User: The target is a helix-turn-helix transcriptional regulator from Streptosporangiaceae.

Target sequence: MSTAKAVDVLDRALDGYEQIGALSDAARVRARLRALGVRRRHWNQPQRPTSGWESLTDTERAVAGLIARGMTNRQIAQRMFLSPHTVSTHLRRMFGKLDIASRTELARIVAEKCPELVKGG

Starting nanobody: QVQLQESGGGLVQAGGSLRLSCAASGNTSRIYGMGWYRQAPGKERELVASITSSGSIYYADSVKGRFTISRDNAKNTVYLQMNSLKPEDTAVYYCAAVLLSPSGSGRTFIEVENYWGQGTQVTVSS

A model of the two together, with the target as the first chain:
């Protein structure tokens, strides 16, 4: 496999890991990319917004999607390998990031941002 | 796609131990977490223990101090060491993997995909 092809495969893997919050796997891929000579400025500096939908982590967006589908905190916790307390913490953080106060408001935002989460829509 | 291969179930006397194994194959690089669920007859399936790719570990209160989950990253395998087994631990134990996948156009949302093993019976006799 050529170096350019290896970098492309690793970049796609890195994007996937970062999107889902797989921090140790992302760090391992970054180390591999650095060994191949790849440097990205954003690896050392914050590039993510601090509020709004775009500030949500992939885990938070996953939780938000399950909320919009009507799942309880307990159901989400079981589906995502989290404690119910951790789900509540994610919700509190999302409410702050989106400047909202309820699950109903969250579900409405998700339906507008991600129509594919509502089947048929 | 991920396939899960479970092993290690069986019959054991109360107070005994079993070790369950679950090897993942396929597109394992996108696994967010792996874990063990159990379901006794007439009861809801419950998460028993899990480990995420970041190393976060969860245990149900009913198994804390008795069960230990671990992962061998090189083999894409998780283990559940079950000590001090009780008759109430009798259930079908399912290995599961959770993948978080970007979905739809524009990368605006994340799908949660669950993959399951076929289950292995654990029976704890008095």
């Amino acid at each position: 496999m050529s170096t350019a092809k290896a970098v492309d495969v690793l970049d796609r893997a890195l994007d996937g890991y970062e999107q889902i919050g797989a921090l140790s796997d992302a760090a391992r891929v970054r180390a591999r990319l650095r060994a191949l000579g790849v440097r990205r400025r954003h690896w050392n500096q914050p590039q993510r917004p601090t509020s709004g939908w775009e500030s949500l982590t992939d885990t938070e967006r996953a939780v938000a999607g399950l909320i919009a589908r009507g799942m309880t905190n307990r159901q989400i916790a079981q589906r995502m390998f989290l404690s119910p307390h951790t789900v509540s913490t994610h919700l509190r953080r999302m409410f702050g990031k989106l400047d909202i106060a309820s699950r109903t408001e969250l579900a409405r935002i998700v339906a507008e941002k991600c129509p594919e989460l509502v089947k048929g829509g | 796609q991920v396939q899960l291969q479970e092993s290690g179930g069986g019959l054991v006397q109360a107070g005994g131990s079993l070790r369950l194994s679950c090897a993942a194959s396929g597109n394992t690089s996108r696994i967010y977490g792996m874990g063990w669920y159990r379901q006794a007859p007439g009861k809801e399936r419950e998460l028993v223990a899990s480990i995420t790719s970041s190393g976060s570990i969860y245990y149900a209160d009913s198994v804390k101090g008795r069960f230990t989950i671990s992962r061998d990253n090189a083999k894409n395998t998780v283990y559940l060491q079950m000590n001090s087994l009780k008759p109430e631990d009798t259930a079908v134990y399912y290995c599961a993997a959770v993948l978080l996948s970007p979905s739809g156009s524009g990368r605006t949302f994340i799908e949660v995909e669950n993959y399951w093993g076929q289950g292995t019976q654990v029976t704890v006799s008095s």

Advisor: All structures and binding effects here are computed, and confirming them would take experiments.

User: What does T52I/Y58Q do to the nanobody?

Advisor: In CDR2, T52 has no stable contact and Y58 rests on target S83. Predicted binding is improved, making this the parent for the next round. I52 packs on target F81, while Q58 hydrogen-bonds to that residue's backbone and touches L82, although binder S50 loses its own bond to F81. Either substitution could explain the gain.

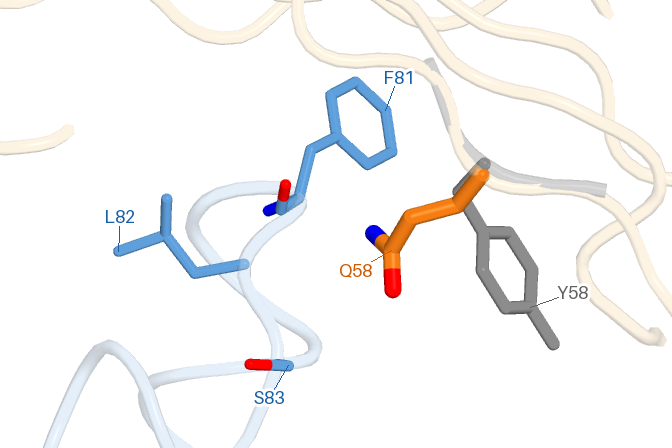
Y58Q near target F81, L82 and S83, with the overlaid old side chain gray, the new one orange and target residues blue. The close-ups each come from a single predicted structure, whose polar contacts are dashed; the discussion ignores those that don't recur across predictions.

User: What about T108Y/V112F in CDR3?

Advisor: T108 contacts target W53, and V112 nestles among target A62, L66, R79 and M80. Predicted affinity is far lower. No reliable pose emerges, so crowding by the added rings is only a guess.

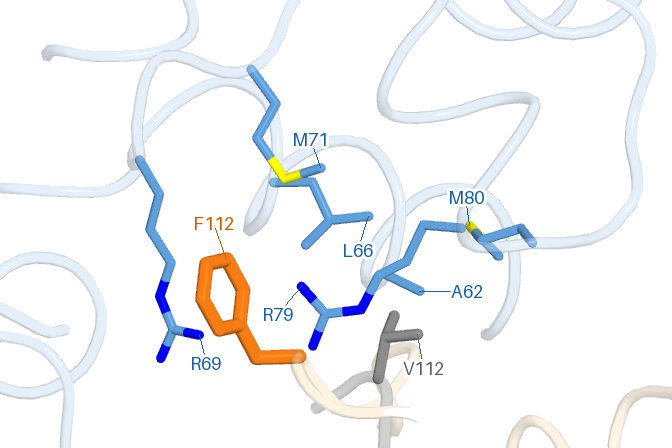
V112F overlaid on the parent's pose, near target A62, L66, R79 and M80.

User: And Y32D/N114S?

Advisor: Y32 in CDR1 touches target M80, and N114 in CDR3 hydrogen-bonds to target R79. The pair greatly reduces predicted binding. D32 finds no lasting partner and S114 only grazes R79, so lost packing and lost hydrogen bonds may both contribute.

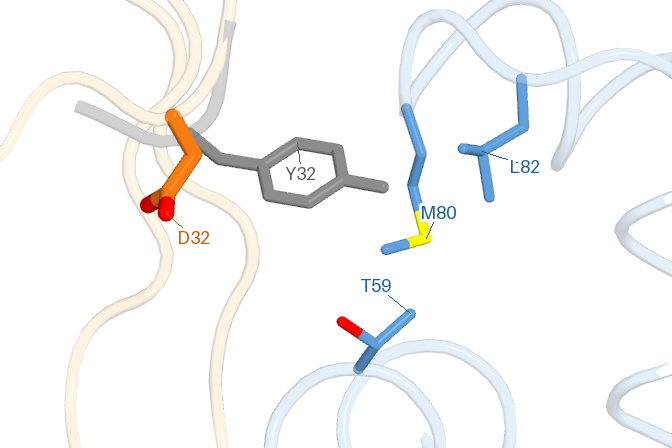
Y32D with target T59, M80 and L82.

User: How does Y32F/I110L fare?

Advisor: Y32 leans on target M80, and I110 in CDR3 on the helix bearing target D58, R61 and A62. Predicted affinity is higher, and this becomes the parent. L110 keeps those partners, while F32 reaches target T59, M80 and L82. A ring without the hydroxyl may better suit this largely nonpolar patch, though neither substitution is tested alone.

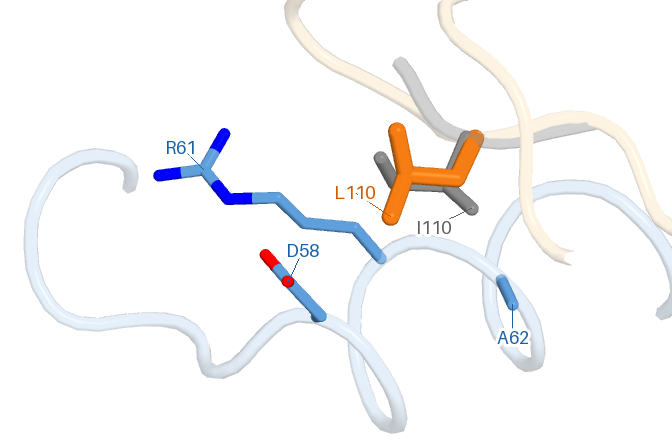
I110L with target D58, R61 and A62.

User: What happens with Q58T?

Advisor: Q58 hydrogen-bonds to the backbone of target F81. Predicted binding is reduced. T58 hardly reaches F81, suggesting that threonine is too short here.

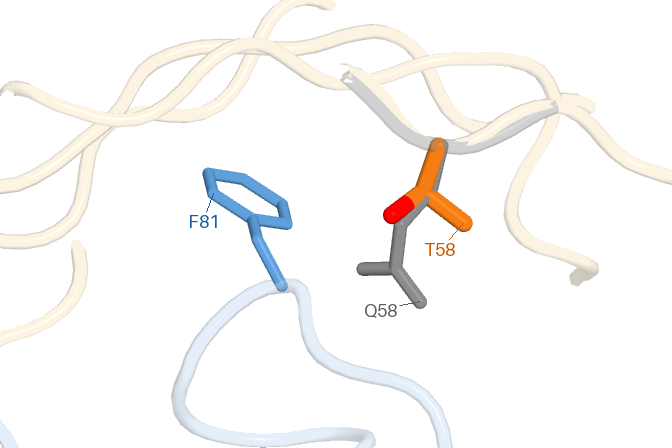
Q58T beside target F81, with the old binder overlaid.

User: And V112Q?

Advisor: V112 sits against target A62, L66 and M80, with its backbone bonded to R79. The result is much lower predicted affinity. Q112 keeps the bond but loses the packing, and the pose shifts. A longer, polar side chain probably fits this hydrophobic spot poorly.

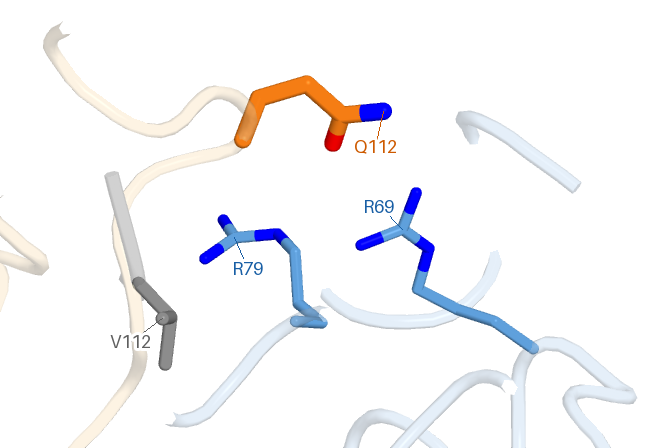
V112Q near target R69 and R79, with the old binder overlaid.

User: What does G35K/S50P do?

Advisor: G35 in CDR1 skims target F81, and S50 in CDR2 packs against it. Predicted binding is sharply reduced, and the complex cannot be modelled with confidence. Lysine may lack room, or proline may distort the binder's strand.

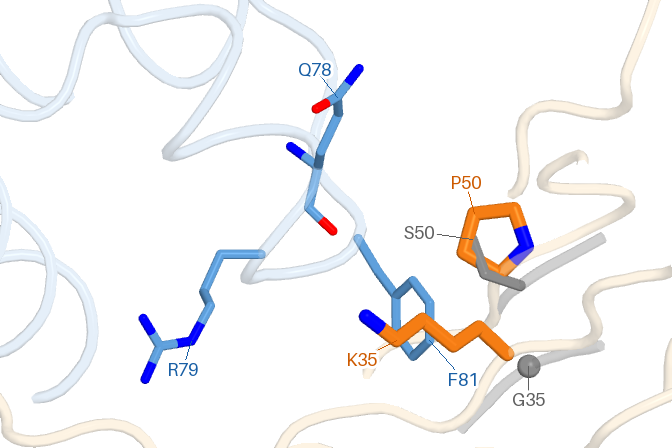
G35K/S50P overlaid on the parent's pose, near target Q78, R79 and F81.

User: How about R107K/T108P?

Advisor: In CDR3, R107 brushes target R61, to which T108 makes a backbone hydrogen bond. Predicted binding is essentially unchanged, so the parent stays. K107 contacts target K113 and C114, while P108 meets target W53 and keeps the R61 bond. This stretch seems to accept alternative contacts.

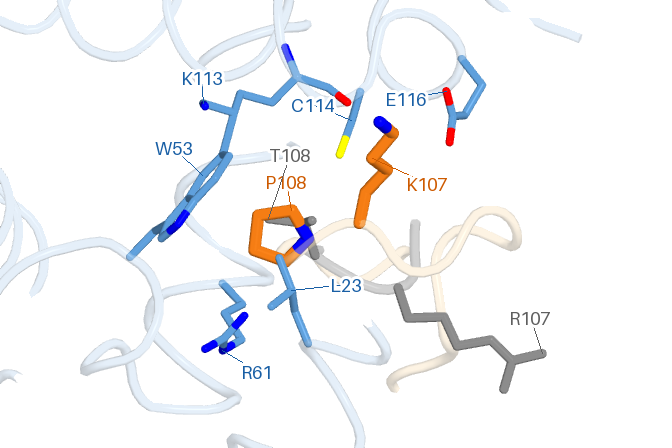
R107K/T108P with target W53, R61, K113 and C114.

User: And G35N/F109I?

Advisor: G35 lies just beside target F81, while F109 in CDR3 spreads across target W53, R61, A64, V110, K113, C114 and L117. Predicted affinity is far lower, with no trustworthy pose to interpret. Both rounds replacing G35 fare badly, hinting that space is tight there, but each includes another substitution.

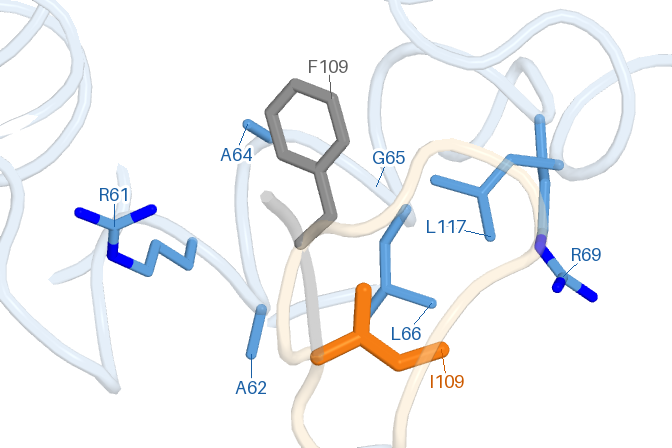
F109I overlaid on the parent's pose, near target R61, A64, G65 and L117.

User: What does E111Q change?

Advisor: E111 in CDR3 forms a salt bridge with target R69 and touches L117. Predicted affinity is about the same, and the parent is kept. Q111 retains L117 without the bridge, so the charge pair apparently adds little.

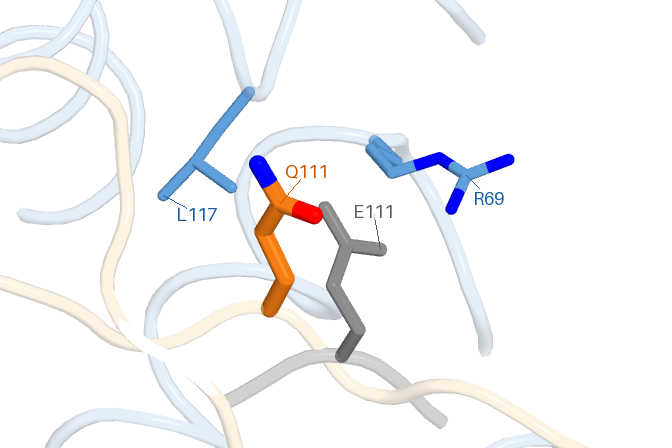
E111Q with target R69 and L117.

User: And A96L?

Advisor: A96, at the base of CDR3, scarcely meets target F81. The substitution leaves predicted binding roughly unchanged and is not adopted. L96 does pack on F81, but binder V98 loses contact with target M80, perhaps cancelling any benefit.

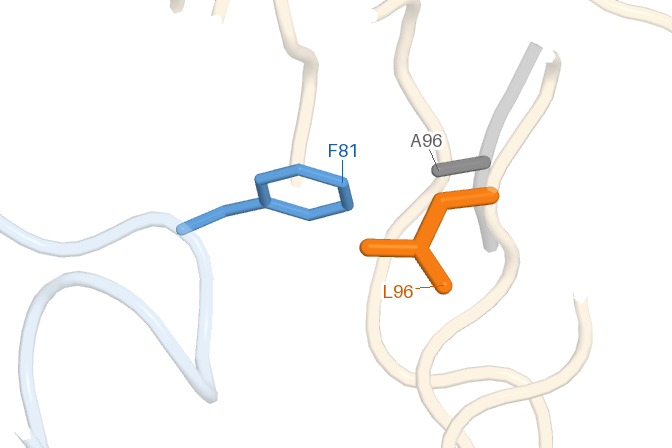
A96L beside target F81.

User: What comes of F32L/T108S?

Advisor: F32 covers target T59, M80 and L82, and the T108 backbone bonds to target R61. Predicted binding is greatly reduced. Both new residues make only glancing contact, and binder I52 slips off target F81. The smaller side chains probably leave gaps, though their effects cannot be separated.

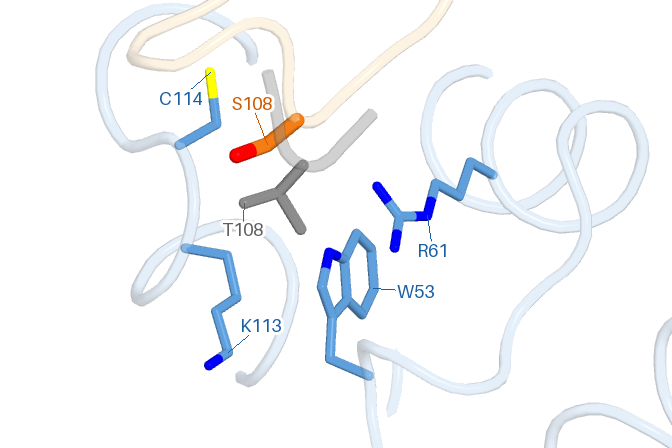
T108S with target W53, R61, K113 and C114.

User: What about F109V?

Advisor: F109 has broad contacts, including target W53, R61, C114 and L117. Predicted affinity is higher, giving a new parent. V109 touches only C114 and L117, but binder R107 gains a salt bridge to target D58, and binder T108 now bonds to W53 and packs on target K113. A smaller residue may let the loop settle better. This also casts suspicion on G35N in the earlier G35N/F109I pair.

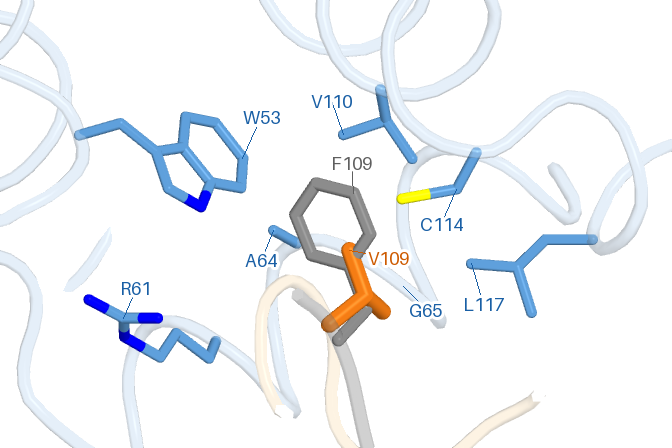
F109V with target W53, R61, C114 and L117.

User: And Q58F/E111D?

Advisor: Q58 bonds to the target's F81 backbone and touches L82, while E111 pairs with target R69. Predicted affinity comes out lower. D111 preserves the salt bridge, whereas F58 holds no consistent contact, making it the likelier cause.

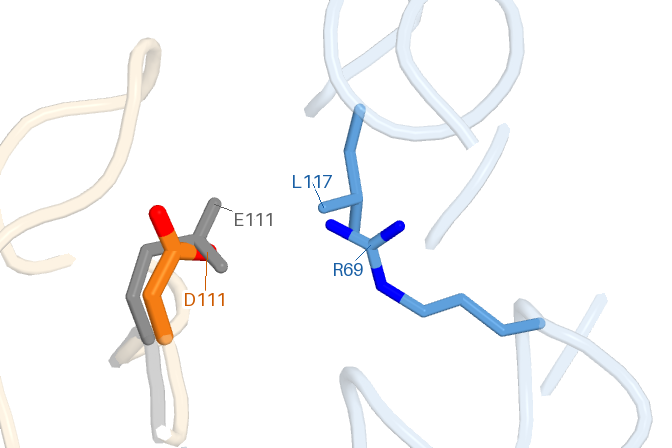
E111D with target R69 and L117.

User: How does Q58L/R107S compare?

Advisor: Q58 engages target F81 and L82, and R107 bridges to target D58 with a backbone bond to R61. Predicted binding is about unchanged, so the parent remains. L58 keeps the L82 packing and S107 the backbone bond. Reaching L82 may therefore matter more than hydrogen-bonding to F81, and the D58 bridge looks dispensable.

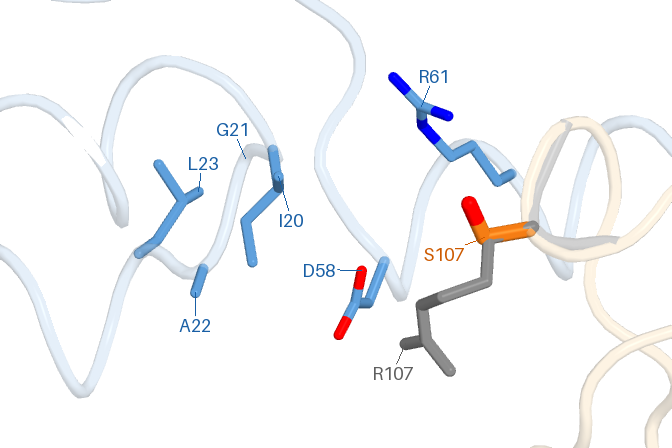
R107S with target I20, L23, D58 and R61.

User: What about T108S/L110R?

Advisor: T108 contacts target W53, K113 and C114, and L110 lies along target D58, R61 and A62. Together these substitutions reduce predicted binding. S108 loses C114, while R110 takes over the D58 salt bridge from binder R107 and brings positive charge close to R61. Repulsion and thinner packing are both plausible causes.

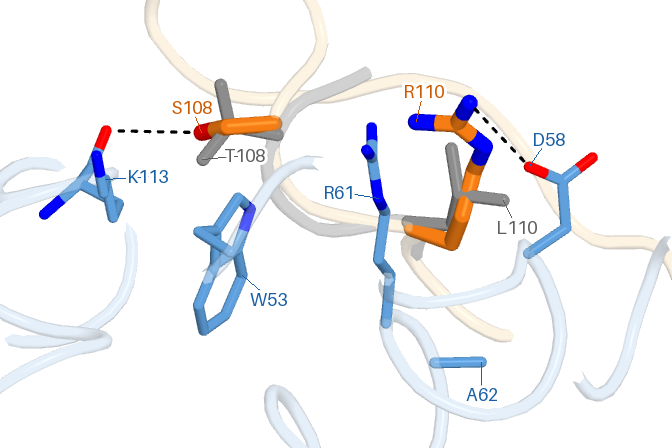
T108S/L110R near target W53, D58, R61, A62 and K113, with the old binder overlaid.

User: Which design is best overall?

Advisor: It is T52I/Y58Q/Y32F/I110L/F109V, with a confidently modelled interface and far higher predicted affinity than the starting nanobody.

Final sequence: QVQLQESGGGLVQAGGSLRLSCAASGNTSRIFGMGWYRQAPGKERELVASIISSGSIQYADSVKGRFTISRDNAKNTVYLQMNSLKPEDTAVYYCAAVLLSPSGSGRTVLEVENYWGQGTQVTVSS

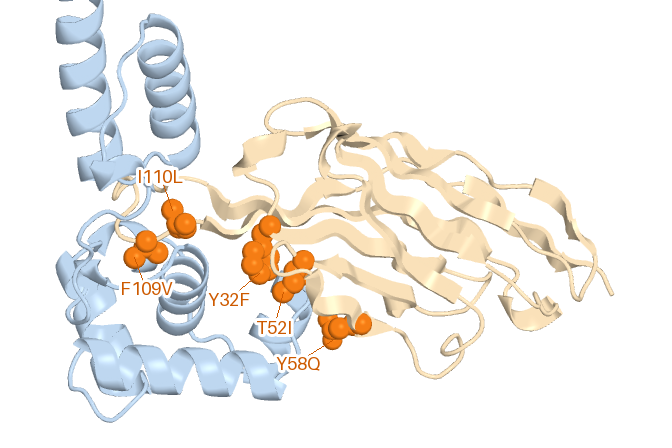
The final complex, with the target pale blue, the binder pale orange and side chains that differ from the start as orange spheres.

User: What does this target want from a binder?

Advisor: The predictions favor well-fitted nonpolar packing supported by backbone hydrogen bonds. Binder Y37, L47, S50, I52 and V98 surround target F81, and F32 lays an aromatic ring on target T59, M80 and L82. Binder position 58 suits glutamine, or apparently leucine, reaching L82.

In CDR3, they favor valine over phenylalanine at 109, leucine at 110 along the target's D58 to A62 helix, and compact, hydrophobic valine at 112. Binder N114 adds hydrogen bonds to target R79, while the salt bridges from binder R107 and E111 appear optional.

They argue against glutamine at binder position 112 and threonine at 58. Less certainly, because the evidence comes from paired substitutions, they also disfavor replacing G35, losing the ring at 32, proline at 50, rings at 58, 108 or 112, serine at 108 or 114, and arginine at 110.